The binder, an antibody Fv, covers a helical stretch of a YdhG-like domain-containing protein from Aurantimicrobium, together with the loop and strand that follow it. This surface mixes acidic and amide side chains with nonpolar patches. The structures described here are computed, and each outcome reflects a model's assessment of the interface rather than a measurement.

Target sequence: MNDVVKYNEGSDPTNRPVIDFLFEEFQQALPTATFKVWHGAPVFFLEDIPVVGYQDHKHGVKVLFWSGKDFSEPGLLGIGKHRAAGITYTEVDAINVEDLRRYLRLSSEIIWDYRQLRSQN

Starting design: VH: QVQLVESGGGVVKPGGSLRVSCVVSGFTFSLYLMHWVRQAPGKGLEWVSSITPTYSITNYAESVKGRFTISRDNAKNSLYLQMNSLRAEDTAVYYCARQDLENNSPAAFDPWGQGTLVTVSS VL: QAVVTQPPSVSGAPGQRVIISCTGSGSSNLRRSQVHWYQQLPGTAPKLLIYGNSDRPSGVPDRFSGSKSGTSASLAITGLQAEDEADYYCQSADSSNRAVFGGGTKLTVL

The two are predicted to dock like this:
Amino acid sequence: MNDVVKYNEGSDPTNRPVIDFLFEEFQQALPTATFKVWHGAPVFFLEDIPVVGYQDHKHGVKVLFWSGKDFSEPGLLGIGKHRAAGITYTEVDAINVEDLRRYLRLSSEIIWDYRQLRSQN
Amino acid sequence: QVQLVESGGGVVKPGGSLRVSCVVSGFTFSLYLMHWVRQAPGKGLEWVSSITPTYSITNYAESVKGRFTISRDNAKNSLYLQMNSLRAEDTAVYYCARQDLENNSPAAFDPWGQGTLVTVSS
Amino acid sequence: QAVVTQPPSVSGAPGQRVIISCTGSGSSNLRRSQVHWYQQLPGTAPKLLIYGNSDRPSGVPDRFSGSKSGTSASLAITGLQAEDEADYYCQSADSSNRAVFGGGTKLTVL
């Protein structure tokens, strides 16, 4: 069984509908991406570069876009000193699906290989 | 033991409608994205449509968008493709295919059904 | 629309090596997407042969191998056998991340 499927099955029951929805939306939007549990949470990769992931938390499902600052999207909150930005979803019915799909499309188009920054140090 | 069996193909006139079905067994259908792929006689493979397992999120090739509707019934282990406003270029063998979840390469299709032939002819 | 191009046919004698190419045009999606390969024996459905550019499903012999560089991918078949006579398709994604198949390559074993 895929480790992301196991993660999803073990998630908080309140968050499970959001997690299932995000997993399905990510697969539709990124059909060639690989995915695995990476650093304790599901992450989708293009050419081994992380592009989007989600994590089960007690107050909702946190979604991270590794290039999210470069999307110029006011709905995403910058996280850390690099290019990542995220959003937290608490209910499927409250997800703006048009925005989510736009973020996912941008994730496949604007790819920042942060691994090169680490190797420079 | 994993099986995907399509049915419902036949001859239909241009502008007509037809529904093809795929019944599956040997795996937990409700976990997998499912796809339709078609192959015109003597031609290559063309992806048609996909549907996600729980929320039924769909996607379509531009050539069929607005005319074809993919659906599923997880309780019946069944995948469907409703084809409306059929054209001669829709003539093809229609395969259902399971999106691979086991090899961590989610865009790959494994396995495929045997296909069902749809002929659009006047 | 992304286009993925394969040669229409290749041939080889038993025991020889053949290479089937898969080239994307006008799109970076082949560069950034994984390429899968399918074998279609005459009168049968396609079968997954190679996934993720180079990985083999259980039951596929190691004489089938895949590779990818830039916008081009290759399927190599060594130790060619009569049963390898089939159509071969590569698959990637277009710029909208939809599945895209190459036009197919007919392999003839001489």

Residues are numbered sequentially along each chain. The starting design is the first running best.

## Variant 1: heavy-chain Asn59Lys and Leu101Phe

Heavy-chain Asn59, in CDR-H2, grazes target Gln28, while Leu101, in CDR-H3, rests against target Phe35. With lysine and phenylalanine in their places, the design ranks far worse. The model cannot place it confidently, and either larger side chain could be responsible.

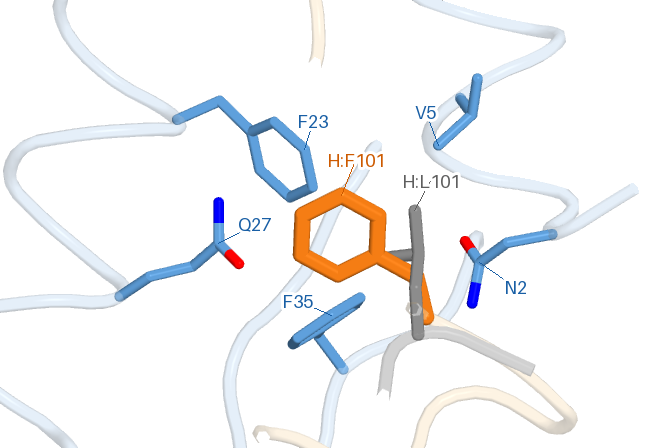
Heavy-chain Leu101Phe near target Asn2, Gln27 and Phe35, with the old side chain gray, the new one orange and target residues blue. Only one of the repeated predictions is pictured each time, with dashes for its possible hydrogen bonds; the text follows the consensus of the predictions, so the two can differ.

## Variant 2: heavy-chain Tyr55Arg

Heavy-chain Tyr55, in CDR-H2, lies against target Asp20, Phe21, Glu24 and Val92, and hydrogen-bonds to the Pro17 backbone and, through its own backbone, to Glu24. Arginine here greatly underperforms in silico, leaving no reliable pose. Despite the nearby acids, the site probably favors an aromatic ring over a flexible positive side chain.

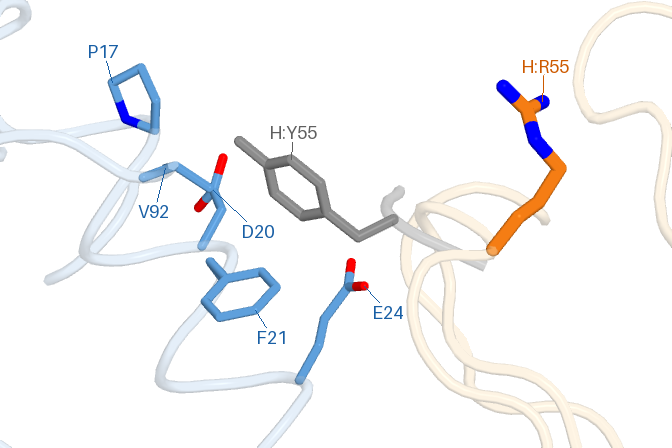
Heavy-chain Tyr55Arg, overlaid on the earlier pose, with target Pro17, Asp20, Phe21, Glu24 and Val92.

## Variant 3: heavy-chain Thr52His and light-chain Arg31Lys

Heavy-chain Thr52 hydrogen-bonds to target Glu24 and contacts Gln28, whereas light-chain Arg31 only brushes target Glu47. The pair of changes ranks far worse, and its placement is uncertain. Histidine may be too bulky for the threonine's position against the helix, although its effect is not isolated.

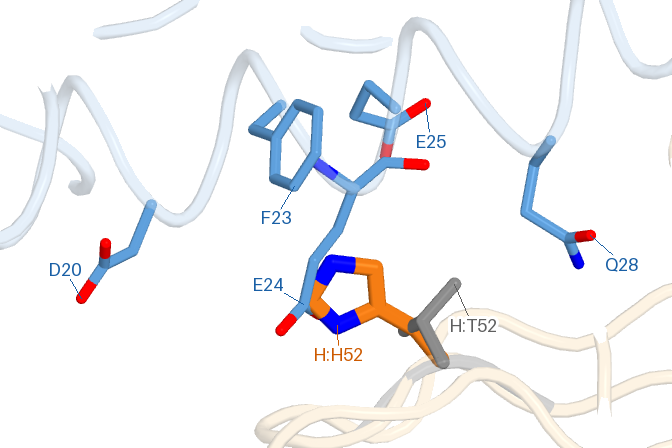
Heavy-chain Thr52His, overlaid on the earlier pose, near target Glu24 and Gln28.

## Variant 4: heavy-chain Tyr55Arg and Pro106Gly

The arginine again replaces heavy-chain Tyr55 on the target helix, while glycine replaces Pro106, which sits against target Ala33 and Thr34. This variant underperforms by a wide margin and has no dependable pose. Tyr55Arg does the same alone, so little can be learned about the glycine.

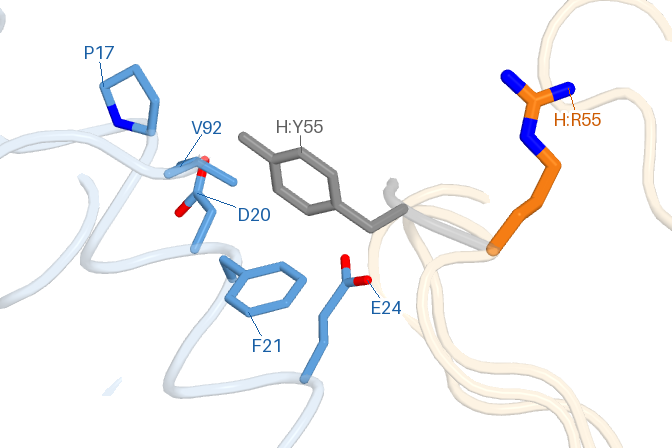
Heavy-chain Tyr55Arg, overlaid on the earlier pose, among target Phe21, Glu24 and Val92.

## Variant 5: heavy-chain Ile57Leu and Asn104Gly

Heavy-chain Ile57 lies across target Phe21, Glu24, Glu25 and Gln28, and Asn104 hydrogen-bonds to target Asn2 and the Phe35 backbone. The ranking is essentially unchanged, and the starting design stays. Leu57 retains only the glutamate contacts, and Gly104 bonds to Phe35 backbone to backbone, suggesting that this contact needs no side chain.

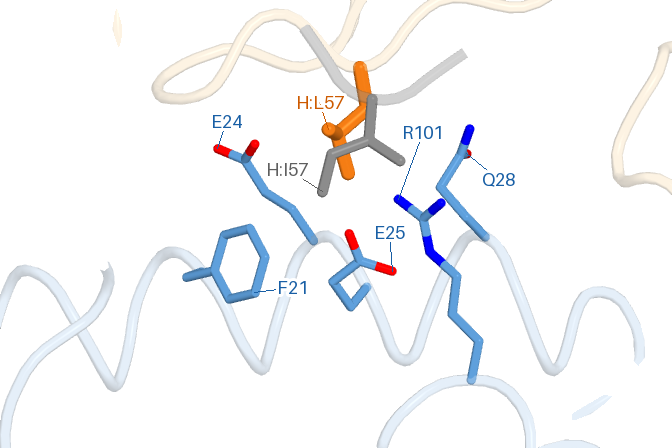
Heavy-chain Ile57Leu beside target Phe21, Glu24, Glu25 and Gln28.

## Variant 6: heavy-chain Leu33Pro and Asn104Gly

Heavy-chain Leu33, in CDR-H1, contacts target Gln27 and Gln28. Its change to proline accompanies the removal of the Asn104 side chain that bonds to target Asn2 and Phe35. The variant outperforms the starting design in silico and becomes the running best.

Pro33 has no persistent target contact, and Gly104 only skims the surface. However, heavy-chain Leu31 now reaches target Glu9, and heavy-chain Gln99 and light-chain Asn97 hydrogen-bond to target Gln27 and Gln28, respectively. Some other contacts disappear. The smaller residues may let the loops settle differently, but neither can be credited alone.

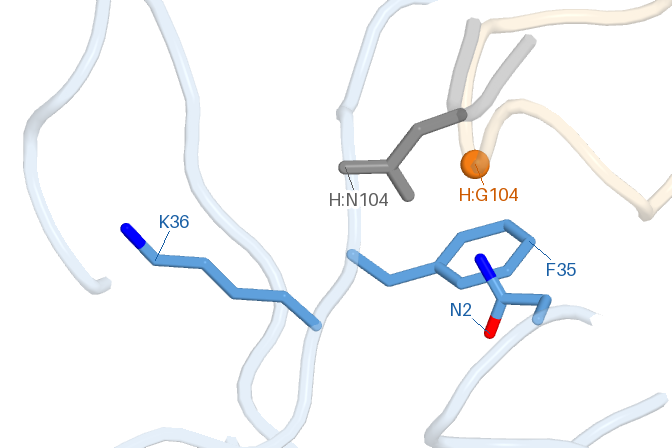
Heavy-chain Asn104Gly near target Asn2, Phe35 and Lys36.

## Variant 7: heavy-chain Gly104Ser and light-chain Ser33Asn

Heavy-chain Gly104 lightly contacts target Asn2 and Ala33 through Phe35, and light-chain Ser33 rests on target Thr32. Enlarging both residues ranks worse. Neither replacement stays in contact, and the bond from heavy-chain Gln99 to target Gln27 is lost. Added bulk at either site may shift the loops.

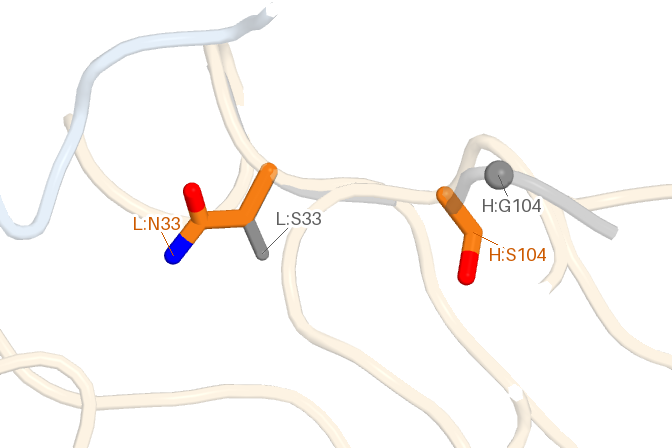
Heavy-chain Gly104Ser and light-chain Ser33Asn, with the old binder overlaid on the new pose and no target residue near enough to draw.

## Variant 8: heavy-chain Ser105Val

Heavy-chain Ser105, in CDR-H3, has no consistent contact with the target. Valine here ranks far better and is carried into the running best. It only grazes target Thr34 and Phe35, so its contacts do not explain the gain. One possibility is that the branched side chain steadies the loop between heavy-chain Gly104 and Pro106.

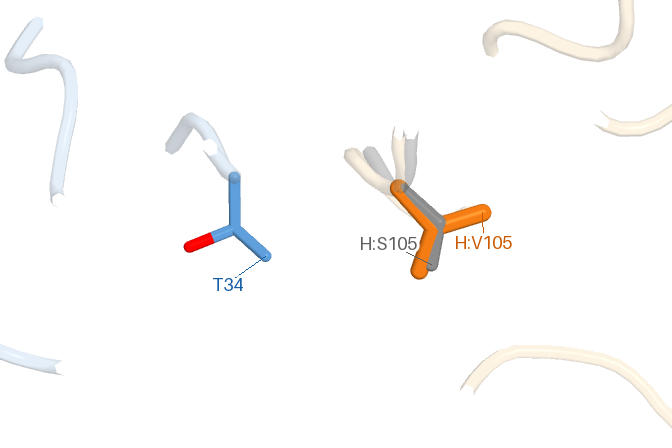
Heavy-chain Ser105Val beside target Thr34.

## Variant 9: heavy-chain Pro106Tyr

In the running best, heavy-chain Pro106 fits against target Thr32 and Ala33. Substituting tyrosine makes the design underperform heavily in silico. The new ring contacts target Pro31 instead, and heavy-chain Asn59 loses a hydrogen bond to target Gln28. A compact, rigid residue probably suits this close approach better.

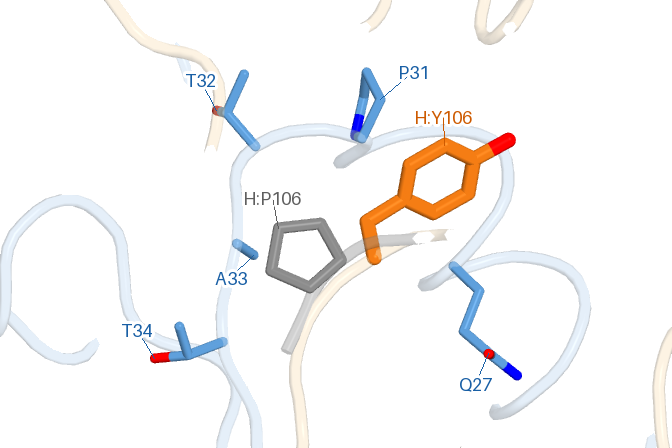
Heavy-chain Pro106Tyr with target Pro31, Thr32 and Ala33.

## Variant 10: light-chain Ser95Gly and Asn97Ser

In CDR-L3, light-chain Ser95 brushes target Pro31, while Asn97 contacts Pro31 and hydrogen-bonds to target Gln28. The variant ranks about level with the running best and is not adopted. Gly95 remains marginal, and Ser97 bonds to the Gln28 backbone, which may make up for the lost packing.

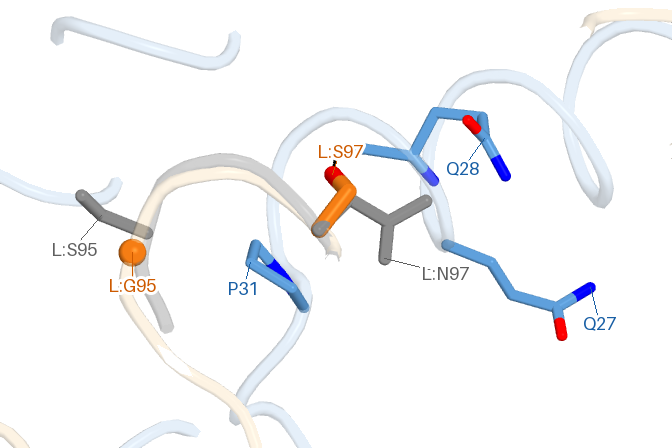
Light-chain Ser95Gly and Asn97Ser near target Gln27, Gln28 and Pro31.

## Variant 11: heavy-chain Leu101Phe

Heavy-chain Leu101 now rests on target Val5, with its backbone hydrogen-bonded to target Asn2. Phenylalanine alone ranks far worse. It keeps the backbone bond and contacts target Asn2, Gln27 and Phe35, but heavy-chain Glu102 loses target Met1 and Asn59 loses its bond to target Gln28. The larger ring appears to gain local packing at the expense of other contacts, and may also have hurt variant 1.

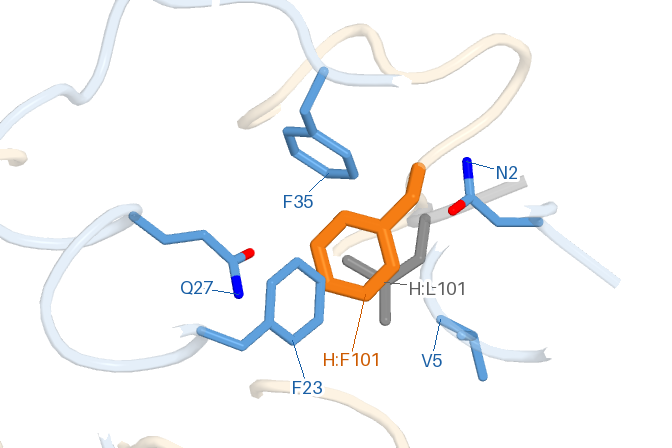
Heavy-chain Leu101Phe among target Asn2, Val5, Gln27 and Phe35.

## Variant 12: heavy-chain Gln99Gly and light-chain Asn97Ser

Heavy-chain Gln99 just reaches target Gln27, and light-chain Asn97 engages target Gln28 and Pro31. Together, these changes underperform markedly. Gly99 makes no lasting contact, Ser97 keeps only Pro31, and heavy-chain Asn59 and Glu102 lose their bonds to target Gln28 and Met1. Because variant 10 tolerates the serine, the likelier cause is a glycine that loosens CDR-H3.

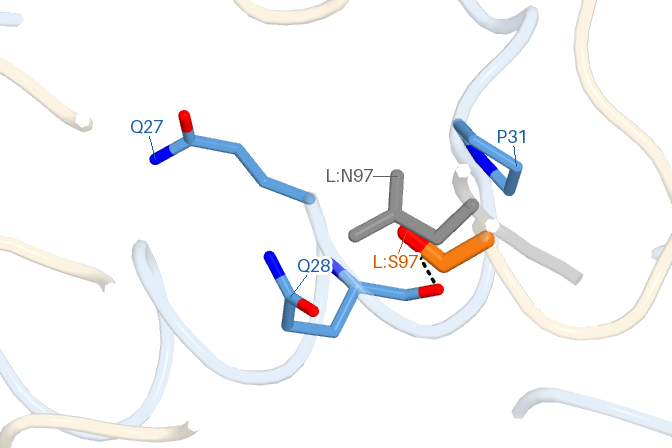
Light-chain Asn97Ser with target Gln27, Gln28 and Pro31.

## Variant 13: heavy-chain Ile57Arg and Glu102Val

Heavy-chain Ile57 lies against target Glu25 and Gln28, while Glu102 hydrogen-bonds to the backbone of target Met1 and Asn2. The resulting design ranks far worse. Arg57 forms a salt bridge with Glu25 but approaches the like charge of target Arg101, and heavy-chain Tyr55 loses target Pro17 and Asp20. Val102 cannot make side-chain hydrogen bonds and merely grazes Asn2. Either change could account for the decline.

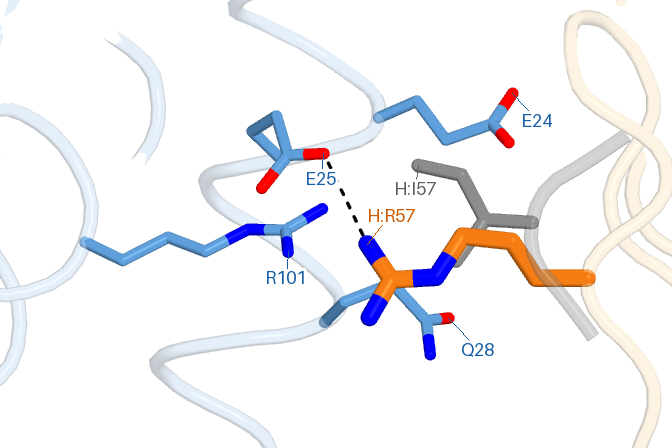
Heavy-chain Ile57Arg near target Glu25, Gln28 and Arg101.

## Variant 14: light-chain Asn97Ser

Light-chain Asn97, the partner of target Gln28 and Pro31, changes to serine on its own. Performance in silico is comparable, and the running best stands. Ser97 again bonds to the Gln28 backbone, so either small polar residue seems adequate. This strengthens the case against heavy-chain Gln99Gly in variant 12.

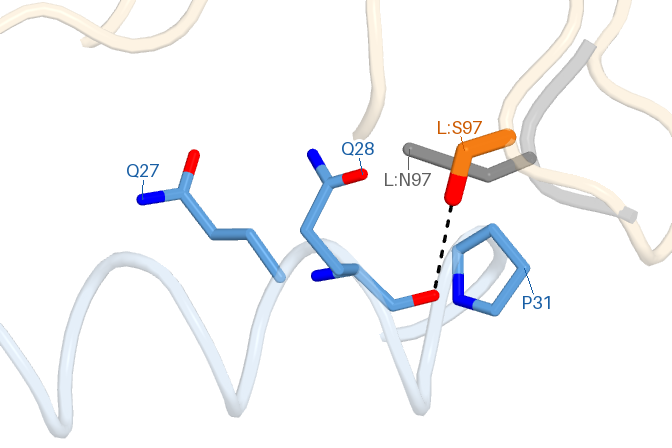
Light-chain Asn97Ser beside target Gln28 and Pro31.

## Variant 15: heavy-chain Leu31Gly and Gly104Leu

Heavy-chain Leu31 contacts target Glu9, and Gly104 in the running best makes a backbone hydrogen bond with the backbone of target Phe35. Exchanging the two residue types ranks far worse, with no trustworthy placement. Leucine may obstruct the approach to the strand, though the missing side chain at heavy-chain position 31 could also matter.

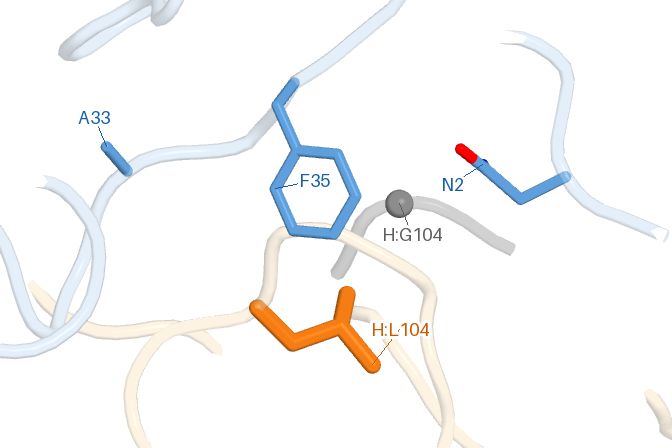
Heavy-chain Gly104Leu, overlaid on the earlier pose, near target Asn2, Ala33 and Phe35.

## Variant 16: heavy-chain Pro53Asn

Heavy-chain Pro53 sits against target Glu24, between the hydrogen-bonding Thr52 and Thr54. With asparagine, the design underperforms the running best. The new residue hardly reaches Glu24, and the proline probably also helps shape this turn of CDR-H2.

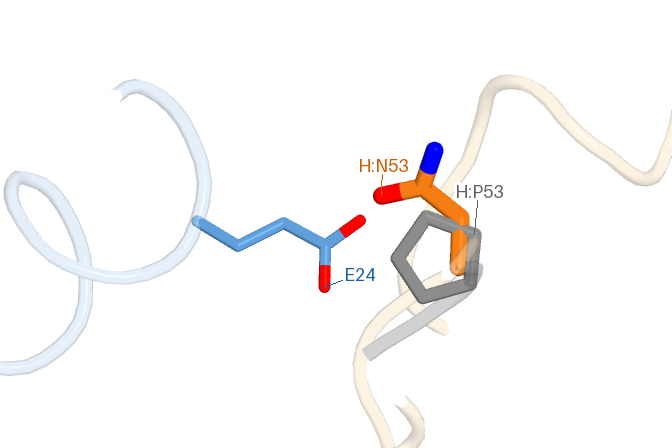
Heavy-chain Pro53Asn beside target Glu24.

## The final design and what the target favors

The best design overall is variant 8, carrying heavy-chain Leu33Pro, Asn104Gly and Ser105Val. It ranks far better than the start, and its interface is predicted with confidence.

Final design: VH: QVQLVESGGGVVKPGGSLRVSCVVSGFTFSLYPMHWVRQAPGKGLEWVSSITPTYSITNYAESVKGRFTISRDNAKNSLYLQMNSLRAEDTAVYYCARQDLENGVPAAFDPWGQGTLVTVSS VL: QAVVTQPPSVSGAPGQRVIISCTGSGSSNLRRSQVHWYQQLPGTAPKLLIYGNSDRPSGVPDRFSGSKSGTSASLAITGLQAEDEADYYCQSADSSNRAVFGGGTKLTVL

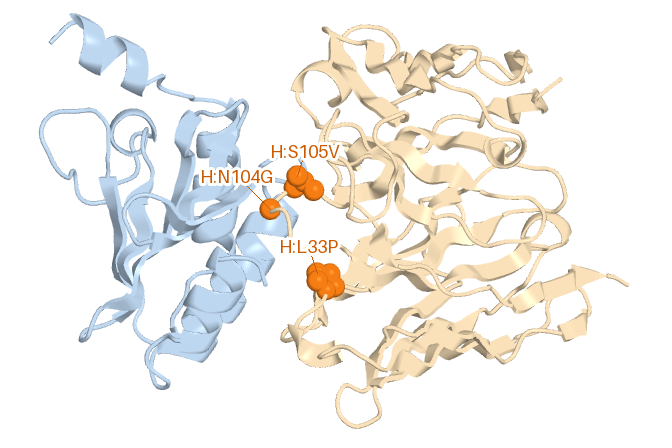
The final complex, with the target pale blue, the binder pale orange and side chains that differ from the start as orange spheres.

Along the target helix, the predictions favor small hydroxyl-bearing residues at heavy-chain 52 and 54 to bond with target Glu24, a proline between them, and tyrosine at 55 against target Phe21 and Val92. An aliphatic residue fits heavy-chain 57. Target Gln28 is met by heavy-chain Asn59 and by asparagine or serine at light-chain 97, and target Glu47 by light-chain Arg32.

At the target's N-terminus and strand, they favor leucine at heavy-chain 101, a hydrogen-bonding glutamate at 102, glycine at 104 for close backbone contact, valine at 105 and proline at 106. Heavy-chain Pro33 and Gln99 are worth retaining despite little direct contact, although they, like Glu102 and Gly104, are only tested in combination.

The predictions disfavor large aromatic rings at heavy-chain 101 and 106, asparagine at 53, and arginine at 55 despite the acidic surface nearby. On weaker evidence from paired changes, they also argue against arginine at heavy-chain 57 and added bulk at 52 or 104.